A nanobody against a helical face of an RNA ligase

The nanobody covers a largely helical patch of its target, an RNA ligase. One helical stretch presents small polar and hydrophobic side chains before turning into a loop, and a second carries several charged residues. All structures here are predictions, and every effect on binding is computed from them rather than measured.

Target: MVERVGRCDPVGDRKRIEAMKIKDASAEQSKKTGGMVALYPRRQDLENLVIDDPKAEPIDDLHMTVIFLGEDVTGQDPTELISQLDYMAQNYQPIEAKVFAHAAFNPTGDEPCAVYLVGDNIDIVDFYQDMKKFVEDRYPGSKEQHPVYTPHITAGYGIPISKLQFTGEITLERIGLRWQGEEHDWDL

Starting nanobody: QVQLQESGGGLVQPGGSLRLSCAASGRVSSSDVMSWFRQAPGKEREFVAVAPGRNRKAFYADSVQGRFTVSRDDAKNTVYLQMNSLKPEDTAVYYCAIQEYLDLYSLDYYWGQGTQVTVSS

Numbering is sequential along each chain and follows no antibody scheme. The target's first helical stretch runs from E80 to N91, followed by the loop at Y92 and Q93. The second spans I122 to F134, with R138 in a loop beyond it. The binder meets this surface mainly through CDR2 and CDR3. Each variant is made from, and compared with, the baseline, the best design so far.

The first variant combines N55→A in CDR2 with Y101→S, L102→N and L104→F in CDR3, and is predicted to weaken binding. A55 loses the hydrogen bonds to the backbone of target Q93, and S101 no longer reaches Q129. N102 gains hydrogen bonds to Y87 and N91 but gives up contact with M88 and Y92, while F104 stops packing against S83 and Q84. The new polar contacts apparently fail to repay these losses, though no single mutation can be blamed.

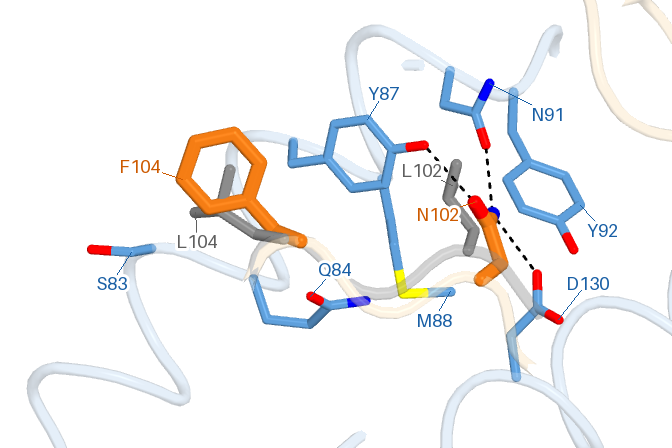
L102→N and L104→F near target Q84, Y87, N91 and D130, with old side chains in gray, new ones in orange and target residues in blue. The close-ups each come from a single predicted structure, whose polar contacts are dashed; the text goes by what most predictions agree on, which may be fewer bonds.

N55→R, R56→H, L102→K and Y105→E together give a large predicted loss. In the baseline, binder N55 bonds to the Q93 backbone, R56 pairs with D130, L102 lies against Y87, M88 and Y92, and Y105 touches E80, S83 and F134. The variant cannot be placed reliably. Burying a lysine among hydrophobic groups, or setting a glutamate beside E80, could each be costly.

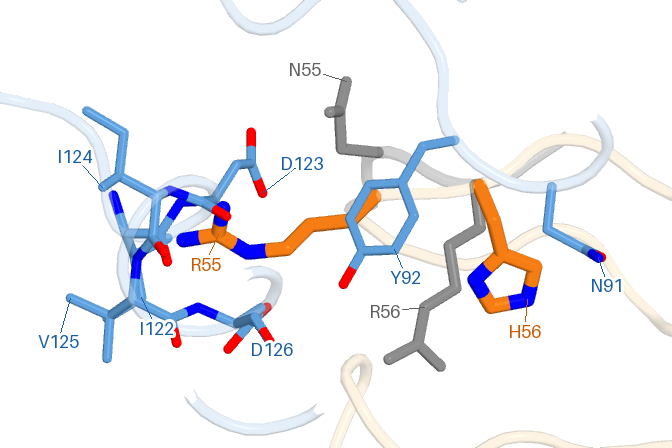
N55→R and R56→H laid onto the baseline pose, near target N91, Y92, D123 and D126.

On its own, L104→F is inferior by the score. The phenylalanine keeps the backbone hydrogen bond to target Q84 and still rests on S83 and Y87, losing only the packing against Q84. So small a difference explains little, but a rigid ring may fit this part of the helix less well than leucine.

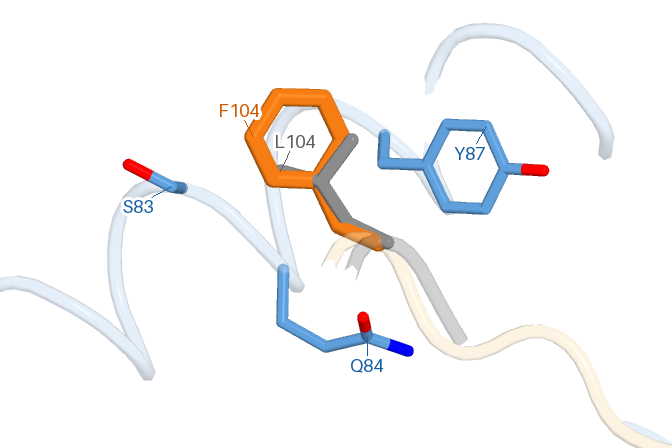
L104→F beside target S83, Q84 and Y87.

D103→G, in CDR3, is predicted to diminish binding sharply. The aspartate lies against target F134 and forms a salt bridge with R138. Glycine can do neither and may also loosen the loop, and the model finds no convincing arrangement for the complex.

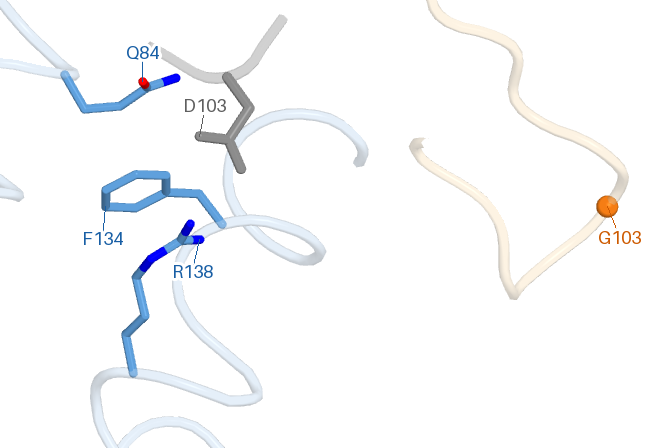
D103→G laid onto the baseline pose, with target Q84, F134 and R138.

For K57→L, in CDR2, the predicted effect is strongly negative. The lysine donates hydrogen bonds to the backbone of target A89 and Y92, where the first helix ends. Carbonyl groups at the end of a helix often lack partners and suit a positive donor. A leucine side chain offers them nothing, which may be why no dependable pose emerges.

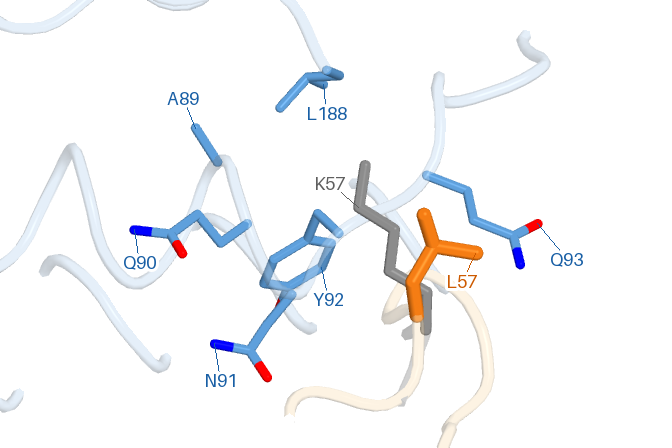
K57→L laid onto the baseline pose, beside target A89 through Q93.

A variant with R56→Q, K57→L, L102→V and L104→N is far inferior by the score. Its placement is uncertain, but it removes the charge facing target D130, shortens one leucine that lies on Y87 and makes the other polar. Since K57→L alone gives a large predicted loss, the result says little about the other mutations.

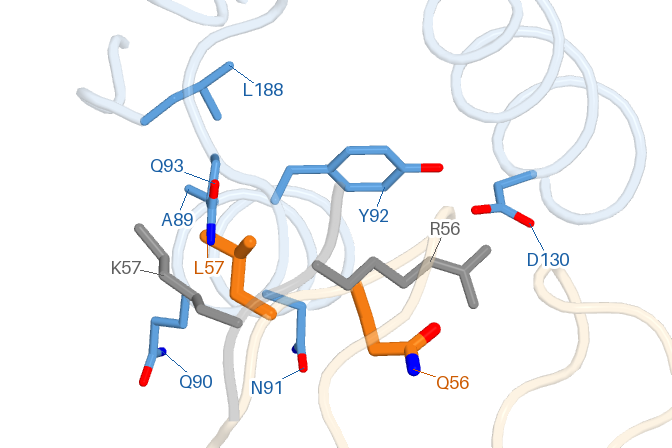
K57→L and R56→Q laid onto the baseline pose, with target A89, N91, Y92 and D130.

D103→Q is predicted to weaken binding greatly, and yields no trustworthy complex. Glutamine can form hydrogen bonds, but it is longer than aspartate and has no charge to pair with target R138. Taken with the glycine variant, this suggests that the position needs the short acidic side chain and that polarity alone is insufficient.

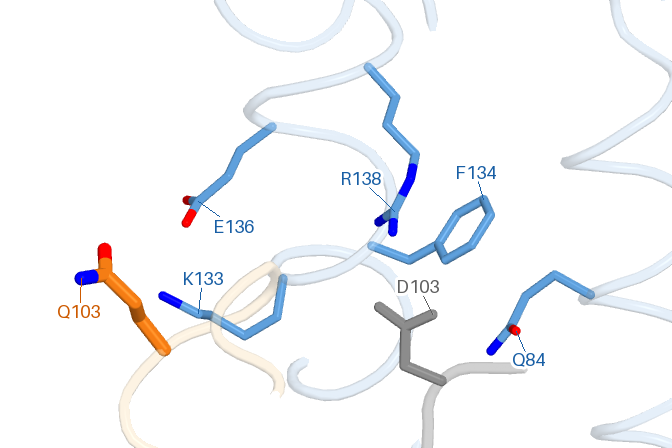
D103→Q laid onto the baseline pose, near target K133, F134 and R138.

Y101→N brings a predicted loss. The tyrosine spans target Q129 and K133, a turn apart on the second helix, whereas asparagine touches only K133. A broad ring probably covers the aliphatic stems of these long side chains better than a small amide can.

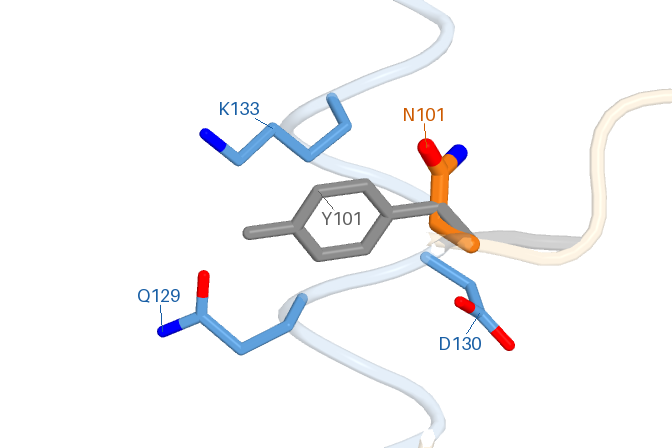
Y101→N opposite target Q129, D130 and K133.

F59→L, at the edge of CDR2, is predicted to strengthen binding. The phenylalanine touches only target Q90, while leucine reaches Y87 and N91 as well. The smaller, branched side chain seems to settle more closely against the last turn of the helix. This variant becomes the baseline.

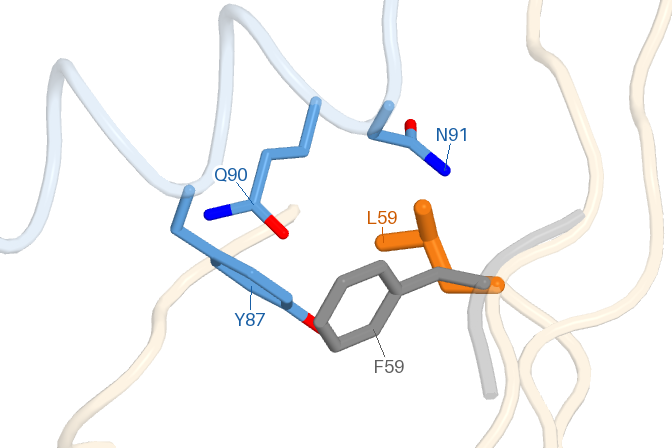
F59→L against target Y87, Q90 and N91.

K57→R is superior by the score. In the current baseline, the lysine side chain bonds to the backbone of target Y92. Arginine keeps that bond and the main-chain pairing with N91, and adds hydrogen bonds to the backbone of A89 and Q90. Its guanidinium group can serve several carbonyls at once, a likely advantage over lysine and a capacity that leucine lacks entirely. R57 is carried forward with L59.

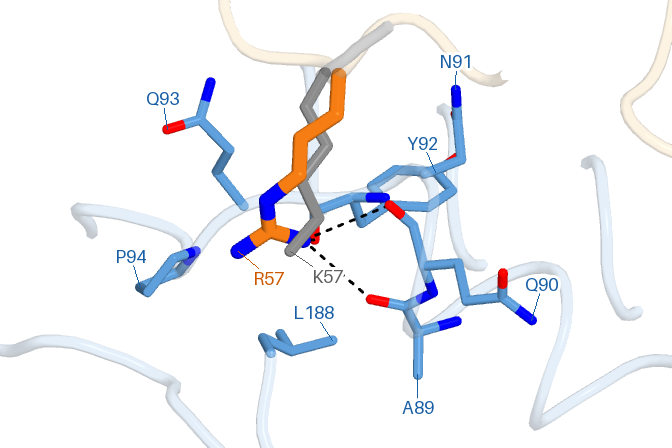
K57→R beside target A89, Q90, N91 and Y92.

The combination of R54→I, R56→W, Y101→N and L102→K gives a large predicted loss. Binder R54 has no consistent partner in this baseline, but R56 engages target N91, Y92 and D130, and L102 sits in a largely hydrophobic site. No credible pose shows what replaces these contacts. Y101→N is already unfavorable alone, and the bulky tryptophan or the lysine's charge may add to the cost.

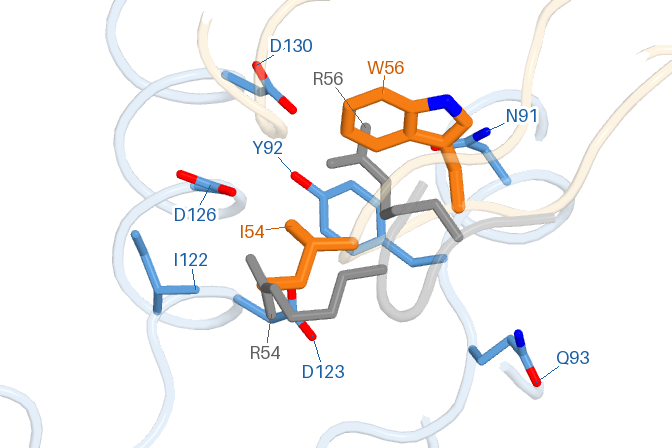
R56→W and R54→I laid onto the baseline pose, near target N91, D123, D126 and D130.

With R56→H, L102→I, Y105→F and L107→E, the predicted effect is positive. H56 keeps the hydrogen bond to target N91 and the packing on N91 and Y92, but loses the salt bridge to D130. I102 retains its backbone bonds to Q84 and D130 and its contact with Y87, and now packs against D130 instead of M88, N91 and Y92. F105 lies where tyrosine did, without the hydrogen bond to S83. Position 107 makes no lasting contact with either side chain.

Nearby, binder N55 trades a hydrogen bond to target D123 for packing against it and closer engagement of Q93, while R57 stops packing on N91 and L104 on Q84. These shifts do not clearly explain the gain, and no single mutation can take the credit. They do show that the D130 salt bridge and the S83 hydrogen bond are dispensable in this setting. All four mutations enter the baseline.

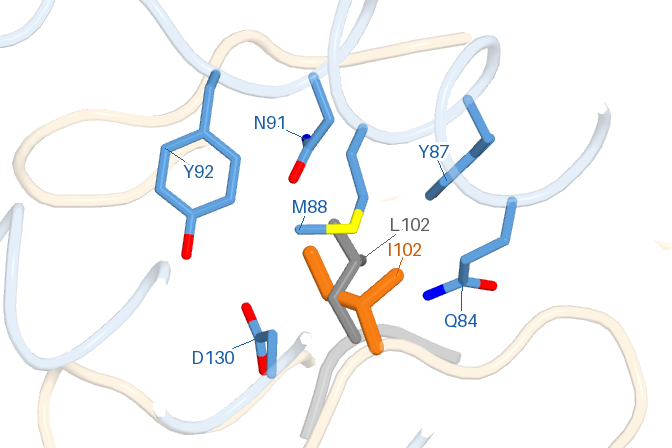
L102→I among target Q84, Y87, M88, N91, Y92 and D130.

R54→M, Y101→Q, L104→I and F105→W are together predicted to diminish binding greatly. In this baseline, R54 forms salt bridges with target D123 and D126, which methionine cannot do. The variant also removes the ring at 101 and reshapes two side chains that lie on S83. With no reliable pose, their separate effects are unknown.

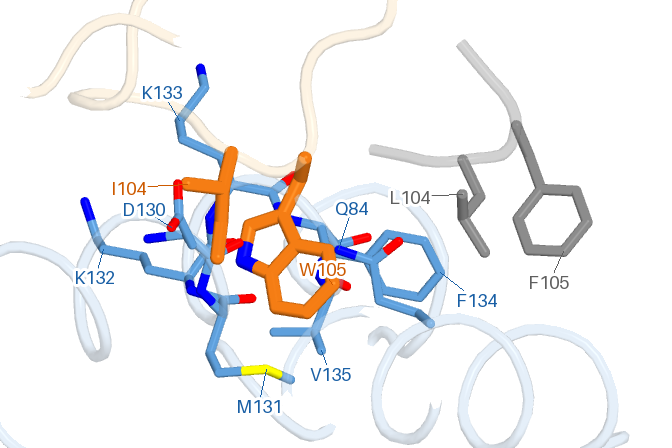
F105→W and L104→I laid onto the baseline pose, near target Q84, D130, K133 and F134.

R54→Y alone is far inferior by the score, and leaves the binder without a well-defined position. The arginine packs against target I122 while pairing with D123 and D126. Tyrosine might supply the packing but cannot supply the charge, so this acidic end of the second helix appears to need a positive partner.

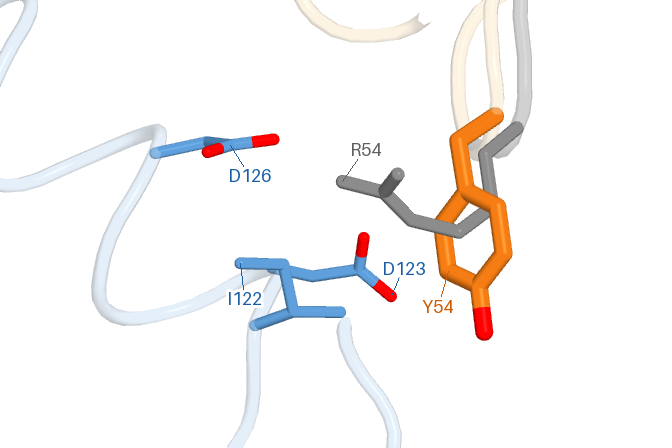
R54→Y laid onto the baseline pose, facing target I122, D123 and D126.

L104→E gives a large predicted loss. The leucine rests on target S83 and Y87 and bonds through its backbone to Q84. In the variant the nanobody adopts a different pose, with its E104 touching the target's A104 and P107 and pairing with the backbone of I161. The original site presumably accommodates a carboxylate even less well than a phenyl ring.

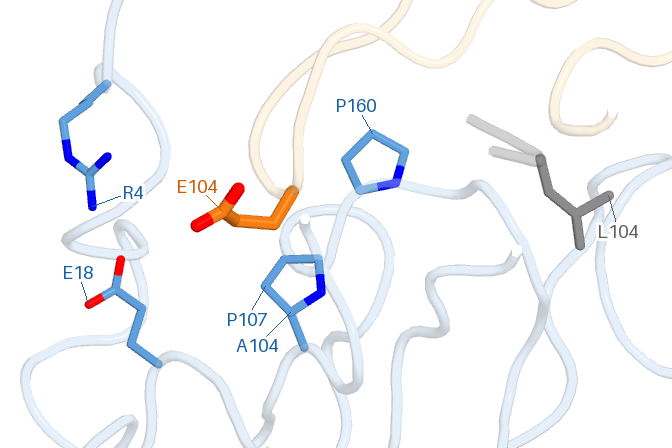
L104→E with the old binder laid onto the new pose, near target A104, P107 and P160.

Y101→K is predicted to weaken binding. Lysine keeps the contacts with target Q129 and K133 and also touches D130, so lost reach is not the explanation. As both asparagine and lysine fall short, the flat aromatic surface may be what matters. A positive charge next to K133 could be a further penalty.

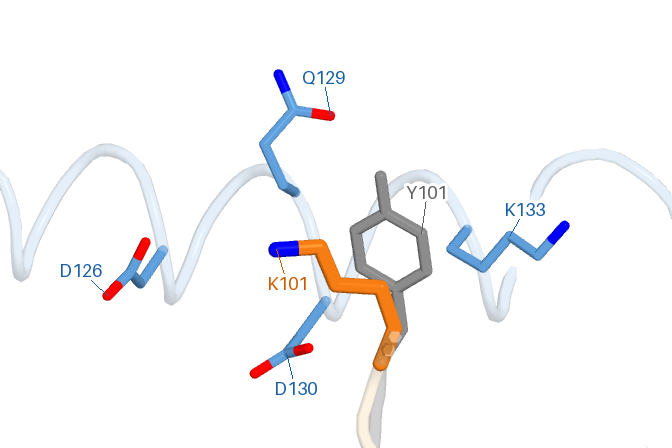
Y101→K beside target D126, Q129, D130 and K133.

For L59→G, Y101→D, L104→M and S106→G, the predicted effect is strongly negative, and the pose is unresolved. Glycine removes the side chain that covers target Y87, Q90 and N91, aspartate replaces the ring on Q129 and K133, and methionine alters the fit at S83 and Y87. Binder S106 only grazes R138. Lost packing and more flexible loops are plausible causes, but cannot be separated.

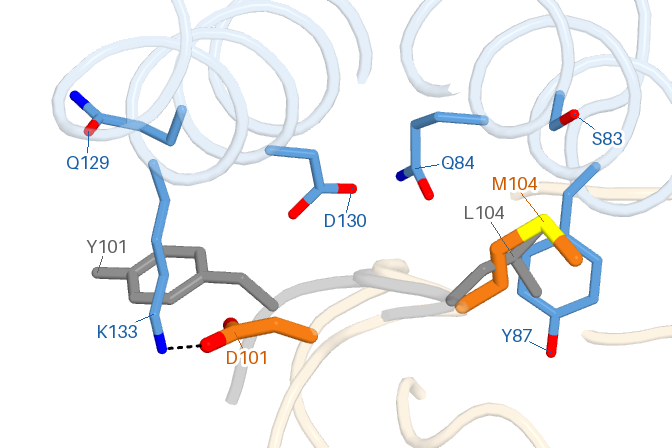
L104→M and Y101→D, with target S83, Y87, Q129 and K133.

V50→I, N55→D, D103→H and L104→G make a variant that is far inferior by the score. The binder shifts to another pose, where D55 pairs with target K98 instead of bonding to the Q93 and P94 backbone. I50, whose predecessor lightly touches Y87 and N91, now brushes F100 and L117, and H103 and G104 make only glancing contacts around T167. The new salt bridge seems a poor exchange for the lost pairing with R138 and packing on Y87.

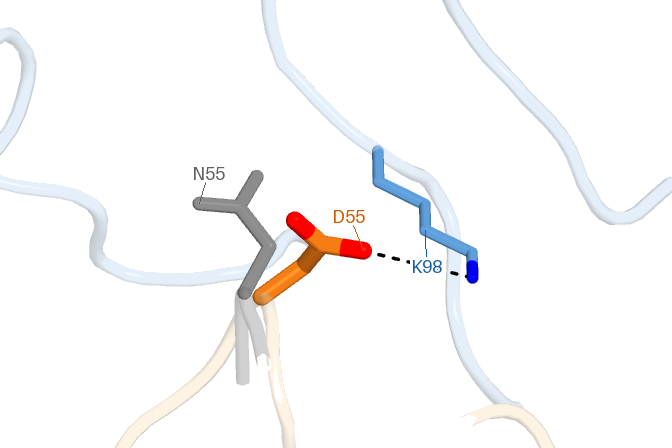
N55→D with the old binder laid onto the new pose, beside target K98.

The best design overall carries R56→H, K57→R, F59→L, L102→I, Y105→F and L107→E. It is far superior to the starting nanobody by the score, and its interface is predicted with confidence.

Final nanobody: QVQLQESGGGLVQPGGSLRLSCAASGRVSSSDVMSWFRQAPGKEREFVAVAPGRNHRALYADSVQGRFTVSRDDAKNTVYLQMNSLKPEDTAVYYCAIQEYIDLFSEDYYWGQGTQVTVSS

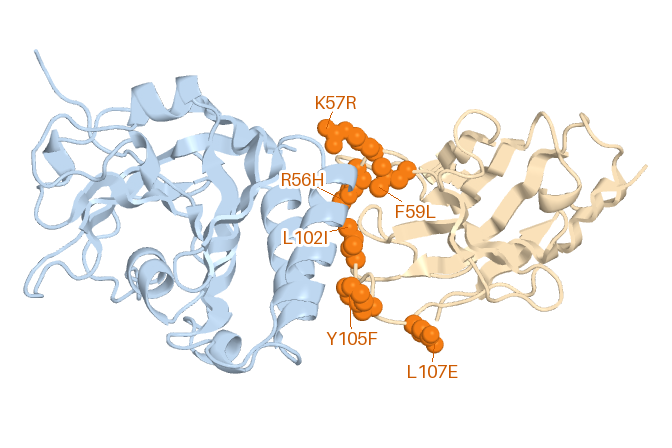
The whole final complex, with the target in pale blue, the binder in pale orange and the side chains that differ from the start as orange spheres.

On this target, the predictions favor a binder with charged side chains at three sites. Arginine at 54 faces target D123 and D126, arginine at 57 meets the backbone at the end of the first helix, and aspartate at 103 pairs with R138. Between them, the preference is for well-fitted packing: leucine at 59 and 104 along the helix bearing Y87, and tyrosine at 101 across Q129 and K133. N55 on the target's loop, H56 at N91, I102 on Y87 and F105 against F134 complete the interface, although none is tested alone.

The predictions argue against removing the charge at 54, 57 or 103, replacing the ring at 101 with a polar or charged side chain, or putting an acid at 104. They also favor leucine over phenylalanine at both 59 and 104, which suggests that this helical face rewards close fit more than bulk.